The target is a PadR family transcriptional regulator from Solirubrobacter.

Target sequence: MRLSLQTLKLLNAFLEAPSEPRYGLELMGHTGLKSGTIYPALHRLESEGWLRSWSEELDASEAGRPPRRLYELTPNGTAAALAAVEPFRAPPPVVLKPRPA

Starting antibody Fv, with VH and VL each numbered sequentially: VH: QVQLVQSGAEVKKPGASVKVSCKASGYTFTSYDIHWVRQAPGQGLEWMGTIGGDLGITNYAQKFQGRVSMTRDTSTSTVYMELSSLRYEDTAVYYCARESLAGPPGGKKKRPEPFAYWGQGTLVTVSS VL: QSVLTQPASVSGSPGQSITISCTGTSSGFGSNNFLSWYQQHPGKAPKLMIYEVSNRASGVSSRFSGSKSGNTASLTISGLQAEDEADYYCFSYLSPSIQVFGGGTKLTVL

Here is the predicted structure of the unmutated complex.
């Protein structure tokens, strides 16, 4: 799967707390991405099996707000996200030689 | 108590369409996805697709892409599954089933648990 | 046709333990934990027995247990009873559009 820089930012946000379900408004605040970017990325990641989502169990009248859509990395998604972000998070191992220009 | 009550049995000719309803009660309809699963006589269970209660987002098994349509009406807490271009092999019992959430009470730590609640099934017979 | 393979039938005597296998061939099945088991008696809707590999659904006897190793999940029923005679299906979620049942296993209690 080909990933944009915006999608990589989103994956990093999930990897900060991989066992914590997240919702769109929270992720927008964390990443600085706008709704027109973040929701297509969430849906694409879910269609690939990297995320799973569900509606929060909530009595909206009692809580004073609507239920939120919660997203979480799947076990497969965690492995794939770690692999995808590795070139941008850690320096390459010393045994790897960059190619000369 | 959670209940899923389906429409009655149907007999259809090949090439026709069928629309099965599933009326949900005993829970907040928009908080849970509904799945459709069918079972041909003497055969196993076959997953057909899912519709979300909140936004009505659908996901269909590839086998049924182009022939299945799932919709919902939040005002009546009812989900519909329509299967078009019917063939003899579409003869089956069609079930709606709801995901549940499992985990500690309250908060967002609950996660989907598949197919805890099932409708009674709707027999659709395709014959000449 | 199913990407989850189950034996067509298994049998056991009352009081014995039996195991029903569910083997996946799809990429990602081995590391995924979205695996559930359903019991179906003739003429009835399926009943959820086990979810997320090993968690018993509410009201399910402790005689039922689940496990998974590599690409094979197992449902074990100890202390077999006559009412355990039923069809058993595994189910797995891989993505919103790829959700599959196994072919089913008929359990006969002799």
């Amino acid at each position: 799967m080909r990933l944009s820089l915006q999608t990589l930012k989103l994956l990093n946000a999930f990897l900060e707390a991989p066992s914590e379900p997240r919702y769109g408004l929270e992720l927008m605040g964390h990443t600085g991405l706008k709704s027109g970017t973040i929701y297509p990325a969430l849906h694409r990641l879910e269609s690939e099996g990297w995320l799973r989502s569900w509606s929060e169990e909530l009595d909206a009248s009692e809580a004073g707000r609507p239920p939120r859509r919660l997203y979480e990395l799947t076990p497969n998604g965690t492995a794939a996200a770690l692999a995808a972000v590795e070139p941008f998070r850690a320096p390459p191992p010393v045994v790897l030689k960059p190619r000369p220009a | 108590q959670v209940q899923l009550v389906q429409s009655g049995a149907e007999v259809k000719k090949p090439g026709a369409s069928v629309k099965v309803s599933c009326k949900a009660s005993g829970y907040t309809f928009t908080s849970y996805d509904i799945h459709w699963v069918r079972q041909a006589p003497g055969q196993g269970l076959e997953w057909m697709g899912t519709i979300g209660g909140d936004l009505g987002i659908t996901n269909y098994a590839q086998k049924f892409q182009g022939r299945v349509s799932m919709t919902r009406d939040t005002s009546t807490s009812t989900v519909y599954m329509e299967l078009s271009s019917l063939r003899y092999e579409d003869t089956a019992v069609y079930y709606c089933a709801r995901e549940s959430l499992a985990g500690p009470p309250g908060g967002k730590k609950k996660r989907p648990e598949p197919f805890a609640y099932w409708g009674q099934g709707t027999l659709v017979t395709v014959s000449s | 046709q199913s990407v989850l393979t189950q034996p067509a039938s298994v049998s056991g005597s009352p009081g014995q333990s039996i195991t029903i296998s569910c083997t996946g061939t799809s990429s990602g099945f081995g590391s995924n934990n979205f695996l559930s088991w359903y019991q179906q008696h003739p003429g009835k809707a399926p009943k959820l027995m086990i979810y997320e590999v090993s968690n018993r659904a509410s009201g399910v006897s402790s005689r039922f247990s689940g496990s998974k190793s590599g690409n094979t999940a197992s449902l074990t029923i100890s202390g077999l009873q006559a009412e355990d005679e039923a069809d058993y299906y595994c189910f797995s979620y891989l993505s919103p559009s790829i959700q599959v049942f196994g072919g089913g296993t008929k359990l006969t209690v002799l």

Nothing here is measured in a lab: every structure and every outcome is a computed prediction.

Problem: In the starting design, our first reference, VH Lys110 forms a salt bridge with target Glu57 and a backbone hydrogen bond to target Trp54. Is the VH K110Y candidate worse at binding than the reference?

Solution: Yes, it is predicted to be far worse, and the swap is dropped. No reliable pose emerges, but tyrosine cannot replace the positive charge facing the glutamate, which is a likely cause.

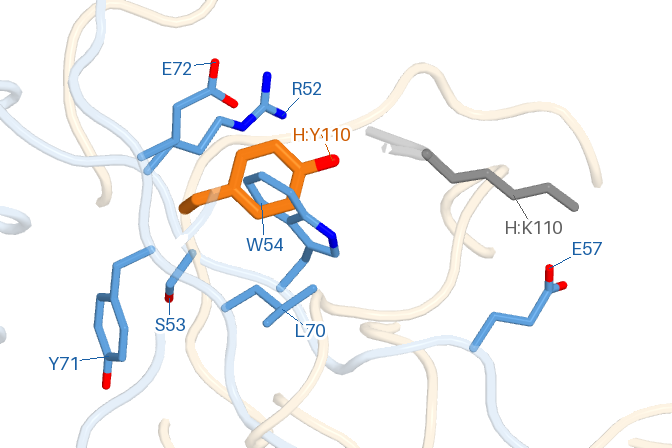
VH K110Y is overlaid on the reference pose near target Trp54 and Glu57, with the old side chain gray, the new one orange and target residues blue. Throughout, dashed lines are the polar contacts of just the one model drawn; some don't hold up in repeat predictions, and the text doesn't count them.

Problem: VH Tyr32 hydrogen-bonds to target Glu57. VH Arg111 lies against target Pro21, Trp54 and Glu72, forming a salt bridge with that glutamate and a hydrogen bond to the target's Ser19 backbone. How would binding shift with VH Y32F/R111L?

Solution: It is predicted to weaken sharply, so the reference stands. The pose is too uncertain to read. Losing either the hydroxyl or the charged guanidinium group could be responsible.

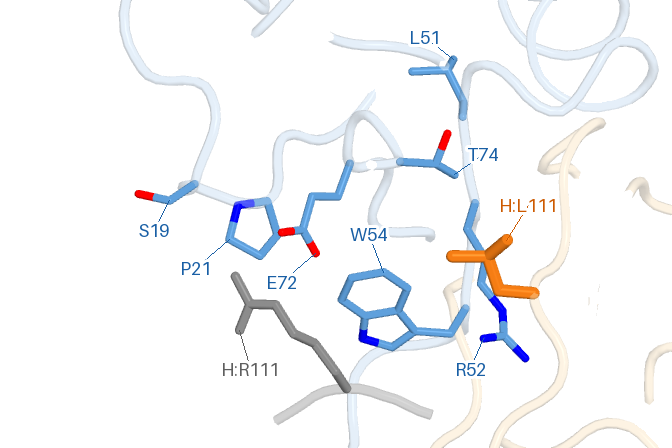
VH R111L is overlaid on the reference pose beside target Ser19, Pro21, Trp54 and Glu72.

Problem: VL Tyr93 rests against target Arg52, while VL Leu94 grazes target Gly49. What effect does VL Y93F/L94I have on recognition of the target?

Solution: Predicted recognition suffers, and neither swap is kept. Both new residues make much the same contacts as the old ones, so the contacts do not explain the loss.

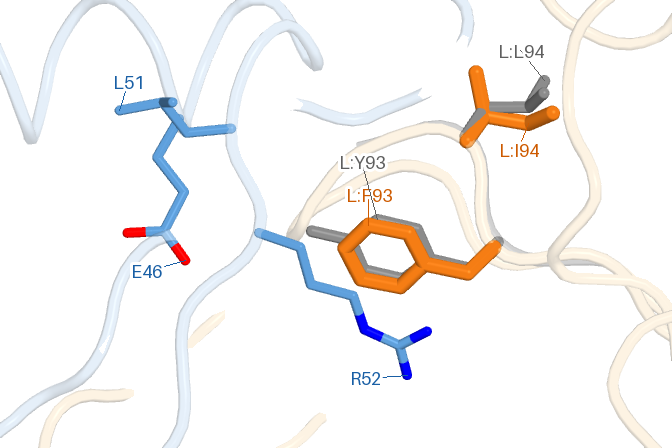
VL Y93F/L94I is shown with target Glu46, Leu51 and Arg52.

Problem: VH Gly52 has no lasting contact with the target. Does the VH G52Q candidate bind less or more avidly than the reference?

Solution: More avidly, by prediction, and it becomes the reference. The glutamine reaches target Arg69, and VH Asp54 now settles against target Ser55. A long polar side chain probably fills space that glycine leaves empty.

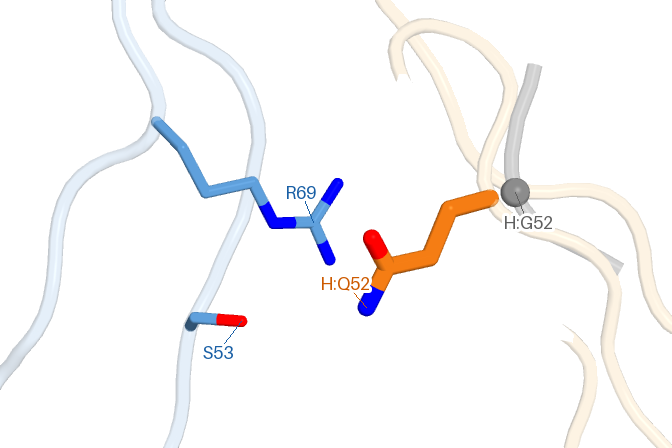
VH G52Q is shown with target Ser53 and Arg69.

Problem: VH Ser31 brushes target Ser55, Glu56, Leu58 and Pro67, and VL Pro96 sits against target Glu46 and Ser47. Is the candidate with VH S31T and VL P96N worse at binding than the reference?

Solution: No, it is predicted to be better, and both swaps carry forward. VH Thr31 meets target Glu57. VL Asn96 keeps the proline's contacts and adds a backbone-to-backbone hydrogen bond with target Glu46, plausibly using the amide hydrogen that proline lacks. VL Tyr93 gains a hydrogen bond to the target's Leu51 backbone, while VL Ser95 rests on target Ser47 and bonds to its backbone. Neither swap can be credited alone.

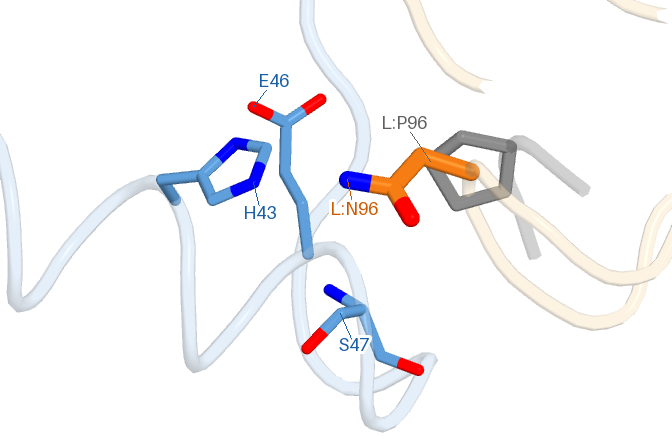
VL P96N is shown with target His43, Glu46 and Ser47.

Problem: VH Leu101 lies against target Trp54 and Glu57, and VL Ser95 touches and hydrogen-bonds to target Ser47. How would binding shift with VH L101Q and VL S95P?

Solution: It is expected to weaken greatly, and the pair is discarded. VH Gln101 keeps both neighbours and bonds to the target's Ser55 backbone. VL Pro95 meets target Asn76 instead of Ser47. Some contacts form elsewhere, but VL Tyr93 loses target Leu51 and Arg52, and VL Asn32 loses its bond to the target's Asn76 backbone. Proline may distort its loop, though either swap could contribute.

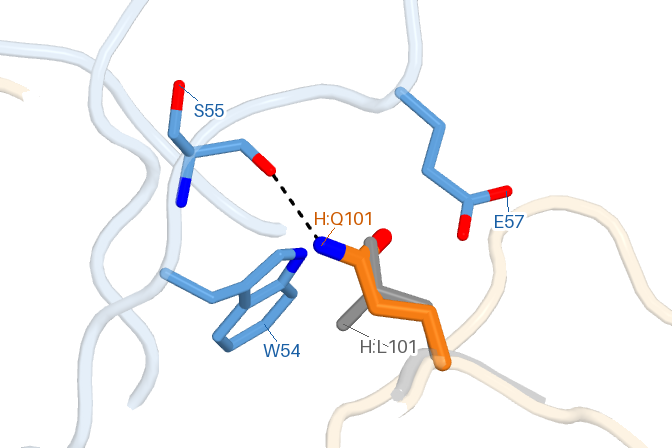
VH L101Q is shown with target Trp54, Ser55 and Glu57.

Problem: VH Lys109 forms a salt bridge with target Glu20, and VL Ser95 holds target Ser47. What does combining VH K109Y with VL S95N do to recognition?

Solution: Modelled recognition suffers, so the reference stays. VH Tyr109 trades the salt bridge for packing against target Glu20 and Pro21. VL Asn95 only skims target Asn76, and VL hydrogen bonds to the target backbone at Glu46, Ser47, Leu51 and Asn76 disappear. That network may need the small serine, although the lost charge could also matter.

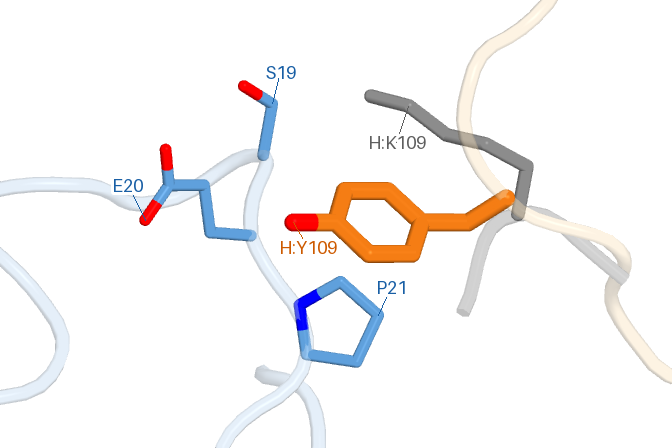
VH K109Y is shown with target Ser19, Glu20 and Pro21.

Problem: VH Thr31 leans on target Glu57. Does the VH T31D candidate bind less or more avidly than the reference?

Solution: Much less avidly, in the prediction, and it is set aside. The aspartate finds no stable partner and the pose moves. VL gains contacts along target Thr74 to Asn76, but VH Tyr32 loses its packing against target Glu57, and VH Asp33 and Gln52 lose target Arg69. Repulsion between the new carboxylate and target Glu57 is the likely trigger.

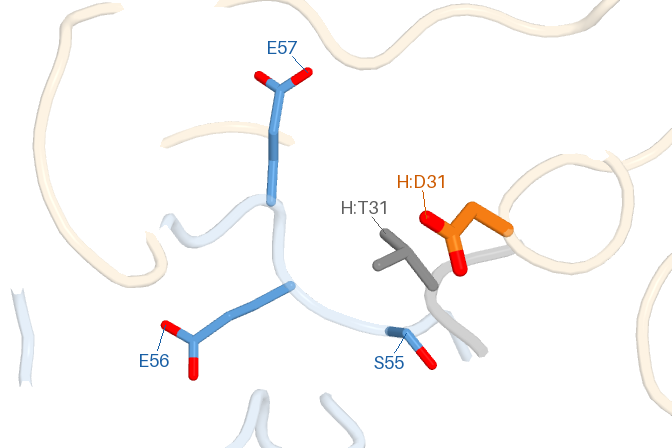
VH T31D is shown with target Ser55, Glu56 and Glu57.

Problem: VH Leu101, in CDR-H3, contacts target Trp54 and Glu57. Is a candidate with VH L101Q alone worse at binding than the reference?

Solution: Yes, it is predicted to be worse, and leucine stays. Glutamine retains both contacts and adds a hydrogen bond to the target's Ser55 backbone, which apparently does not repay the loss of a hydrophobic partner for the tryptophan. The drop is smaller than when VL S95P accompanies it, suggesting that the proline does harm of its own.

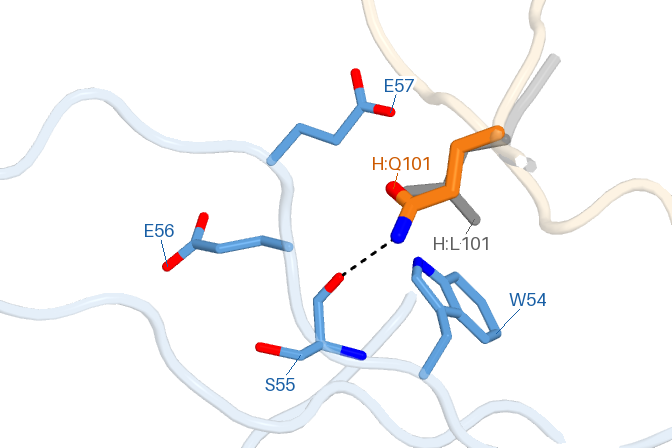
VH L101Q is shown with target Trp54, Ser55, Glu56 and Glu57.

Problem: VL Phe34, in CDR-L1, covers target Arg52, Thr74 and Pro75. How would binding shift with VL F34A?

Solution: It is predicted to weaken, so phenylalanine remains. Alanine scarcely reaches target Arg52, and VL Asn32 and Tyr93 lose their hydrogen bonds to the target backbone. The ring probably both fills this patch and steadies its neighbours.

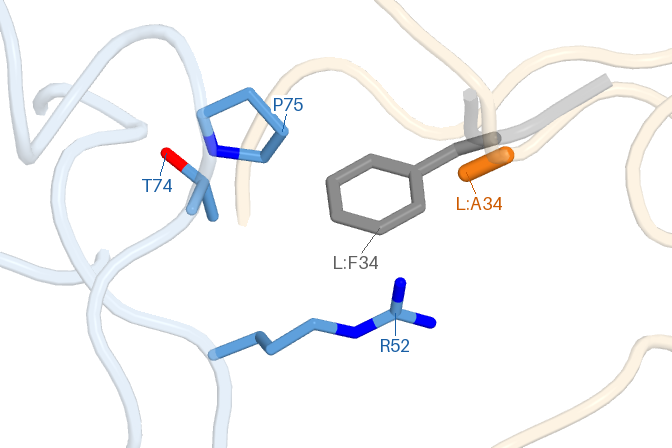
VL F34A is shown with target Arg52, Thr74 and Pro75.

Problem: VH Leu101 offers a nonpolar surface to target Trp54 and Glu57. How does VH L101E affect recognition?

Solution: Predicted recognition suffers badly, and the swap is rejected. The new glutamate sits against target Glu57, negative beside negative, and the pose shifts. VH Thr31 loses its contact, and VH Lys109 and Lys110 lose their salt bridges. Repulsion probably adds to the cost of polarity already seen with glutamine.

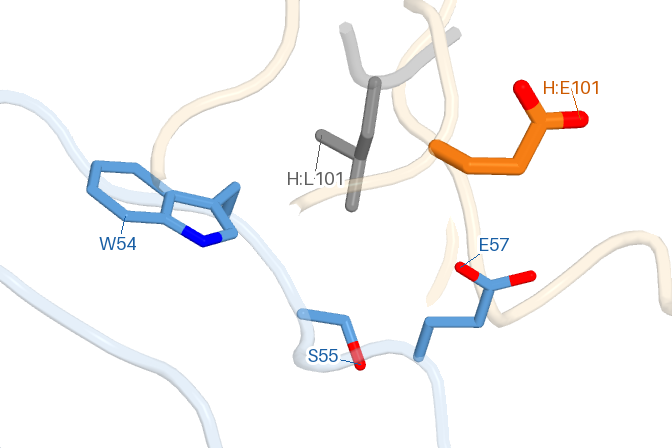
VH L101E is shown with target Trp54, Ser55 and Glu57.

Problem: VL Leu94 lightly touches target Gly49, and VL Ser95 rests on and bonds to target Ser47. Does the VL L94T/S95L candidate bind less or more avidly than the reference?

Solution: Less avidly, as modelled, so it is not kept. VL Thr94 makes a backbone hydrogen bond to target Asn76, which VL Leu95 only grazes. Despite gains elsewhere, VL Asn32 and Tyr93 lose their hydrogen bonds, and VL Phe34 loses target Thr74. Each candidate replacing VL Ser95 gives up its hold on target Ser47, a plausible shared cause, though none changes the serine alone.

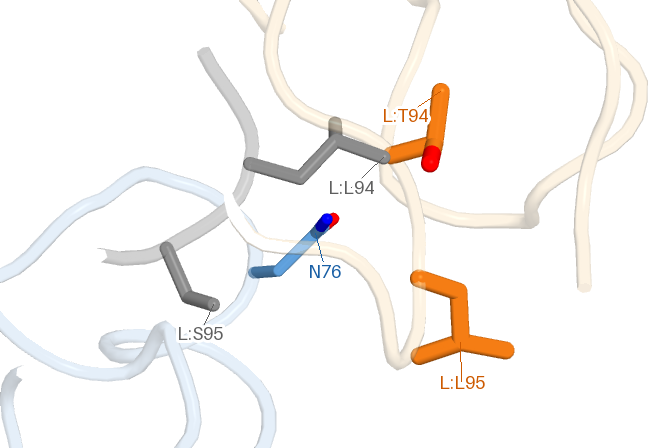
VL L94T/S95L is shown near target Asn76, with the old binder laid onto the new pose.

Problem: VH Pro114, in CDR-H3, makes no consistent target contact. Is the VH P114G candidate worse at binding than the reference?

Solution: No, it is predicted to be better and becomes the reference. Glycine makes no consistent contact either, but the rest of the loop changes. VH Glu99 regains a salt bridge with target Arg52, VH Lys108 bonds to the target's Pro21 backbone, and VH Lys110 settles against target Glu57, while VH Lys109 loses its bridge to target Glu20. A freer backbone may let the loop seat better.

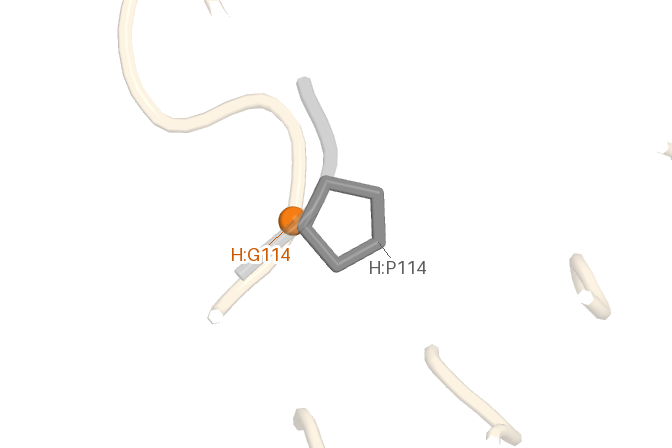
VH P114G is shown with no target residue near enough to draw.

Problem: VH Lys108 bonds to the target's Pro21 backbone, lies against target Tyr23 and Leu70, and forms a salt bridge with target Glu26, close to the positive target Arg68. How would binding shift with VH K108G?

Solution: It is predicted to stay about the same, and the reference keeps its lysine. Glycine gives up all these contacts, and VL Ser31 leaves target Asn76. The contacts do not readily explain this tolerance, though relief of repulsion from the arginine might offset the losses.

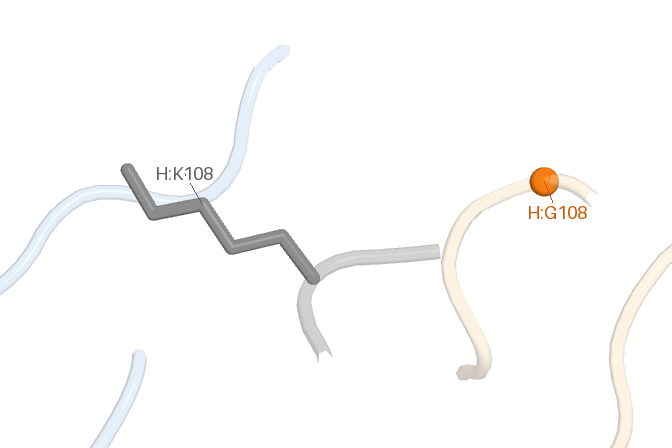
VH K108G is shown with the old binder laid onto the new pose and no target residue in drawing range.

Problem: VL Gly28 makes only glancing contact with target Asn76. What effect does VL G28N have on recognition?

Solution: Predicted recognition looks essentially the same, and the swap is not adopted. The asparagine has no lasting target contact, which suggests that this position contributes little.

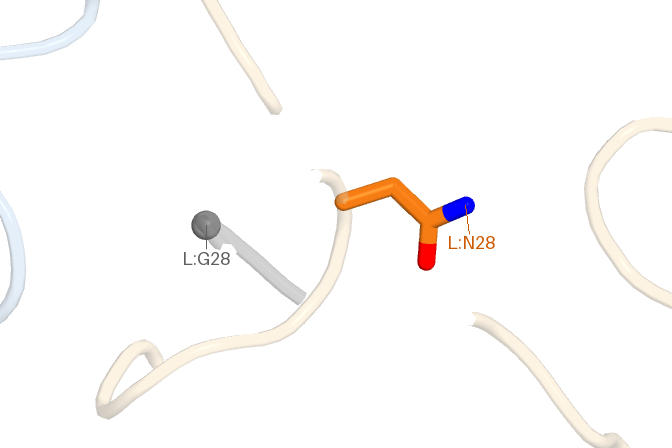
VL G28N is shown with the old binder laid onto the new pose and no target residue close enough to appear.

The best design overall carries VH S31T/G52Q/P114G and VL P96N. It is predicted to bind far better than the start, with a confidently modelled interface.

Final sequence: VH: QVQLVQSGAEVKKPGASVKVSCKASGYTFTTYDIHWVRQAPGQGLEWMGTIQGDLGITNYAQKFQGRVSMTRDTSTSTVYMELSSLRYEDTAVYYCARESLAGPPGGKKKRPEGFAYWGQGTLVTVSS VL: QSVLTQPASVSGSPGQSITISCTGTSSGFGSNNFLSWYQQHPGKAPKLMIYEVSNRASGVSSRFSGSKSGNTASLTISGLQAEDEADYYCFSYLSNSIQVFGGGTKLTVL

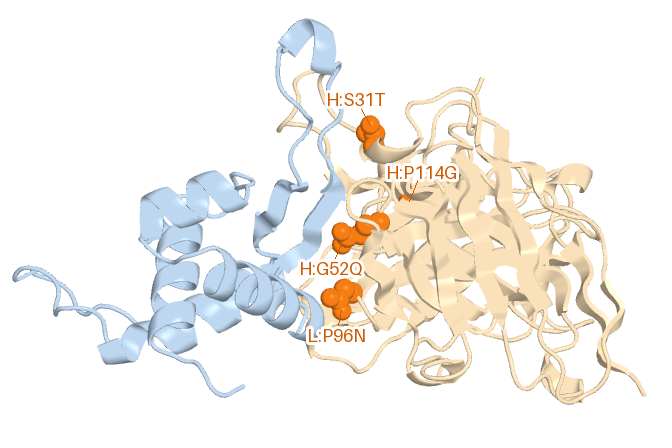
The whole final complex shows the target in pale blue, the binder in pale orange and the side chains that differ from the start as orange spheres.

The predictions favor a binder that surrounds target Trp54 and Glu57 with a hydrophobic leucine at VH 101, a positive lysine at VH 110 and neutral residues such as VH Thr31 and Tyr32. VH Arg111 pairs with target Glu72, though it is never changed alone. Target Arg69 suits VH Gln52 alongside the acidic VH Asp33 and Asp54, while target Arg52 takes VH Glu99 and the aromatic VL Phe34 and Tyr93. Small polar residues at VL 95 and 96 hydrogen-bond to the target's helical backbone at Ser47 and Glu46, and flexible glycine is favored over proline at VH 114.

The predictions disfavor acidic side chains near target Glu57, polar replacements for VH Leu101, tyrosine in place of VH Lys110, removal of the VL Phe34 ring and, less certainly, replacement of VL Ser95. VH 108 and VL 28 tolerate the swaps tried there.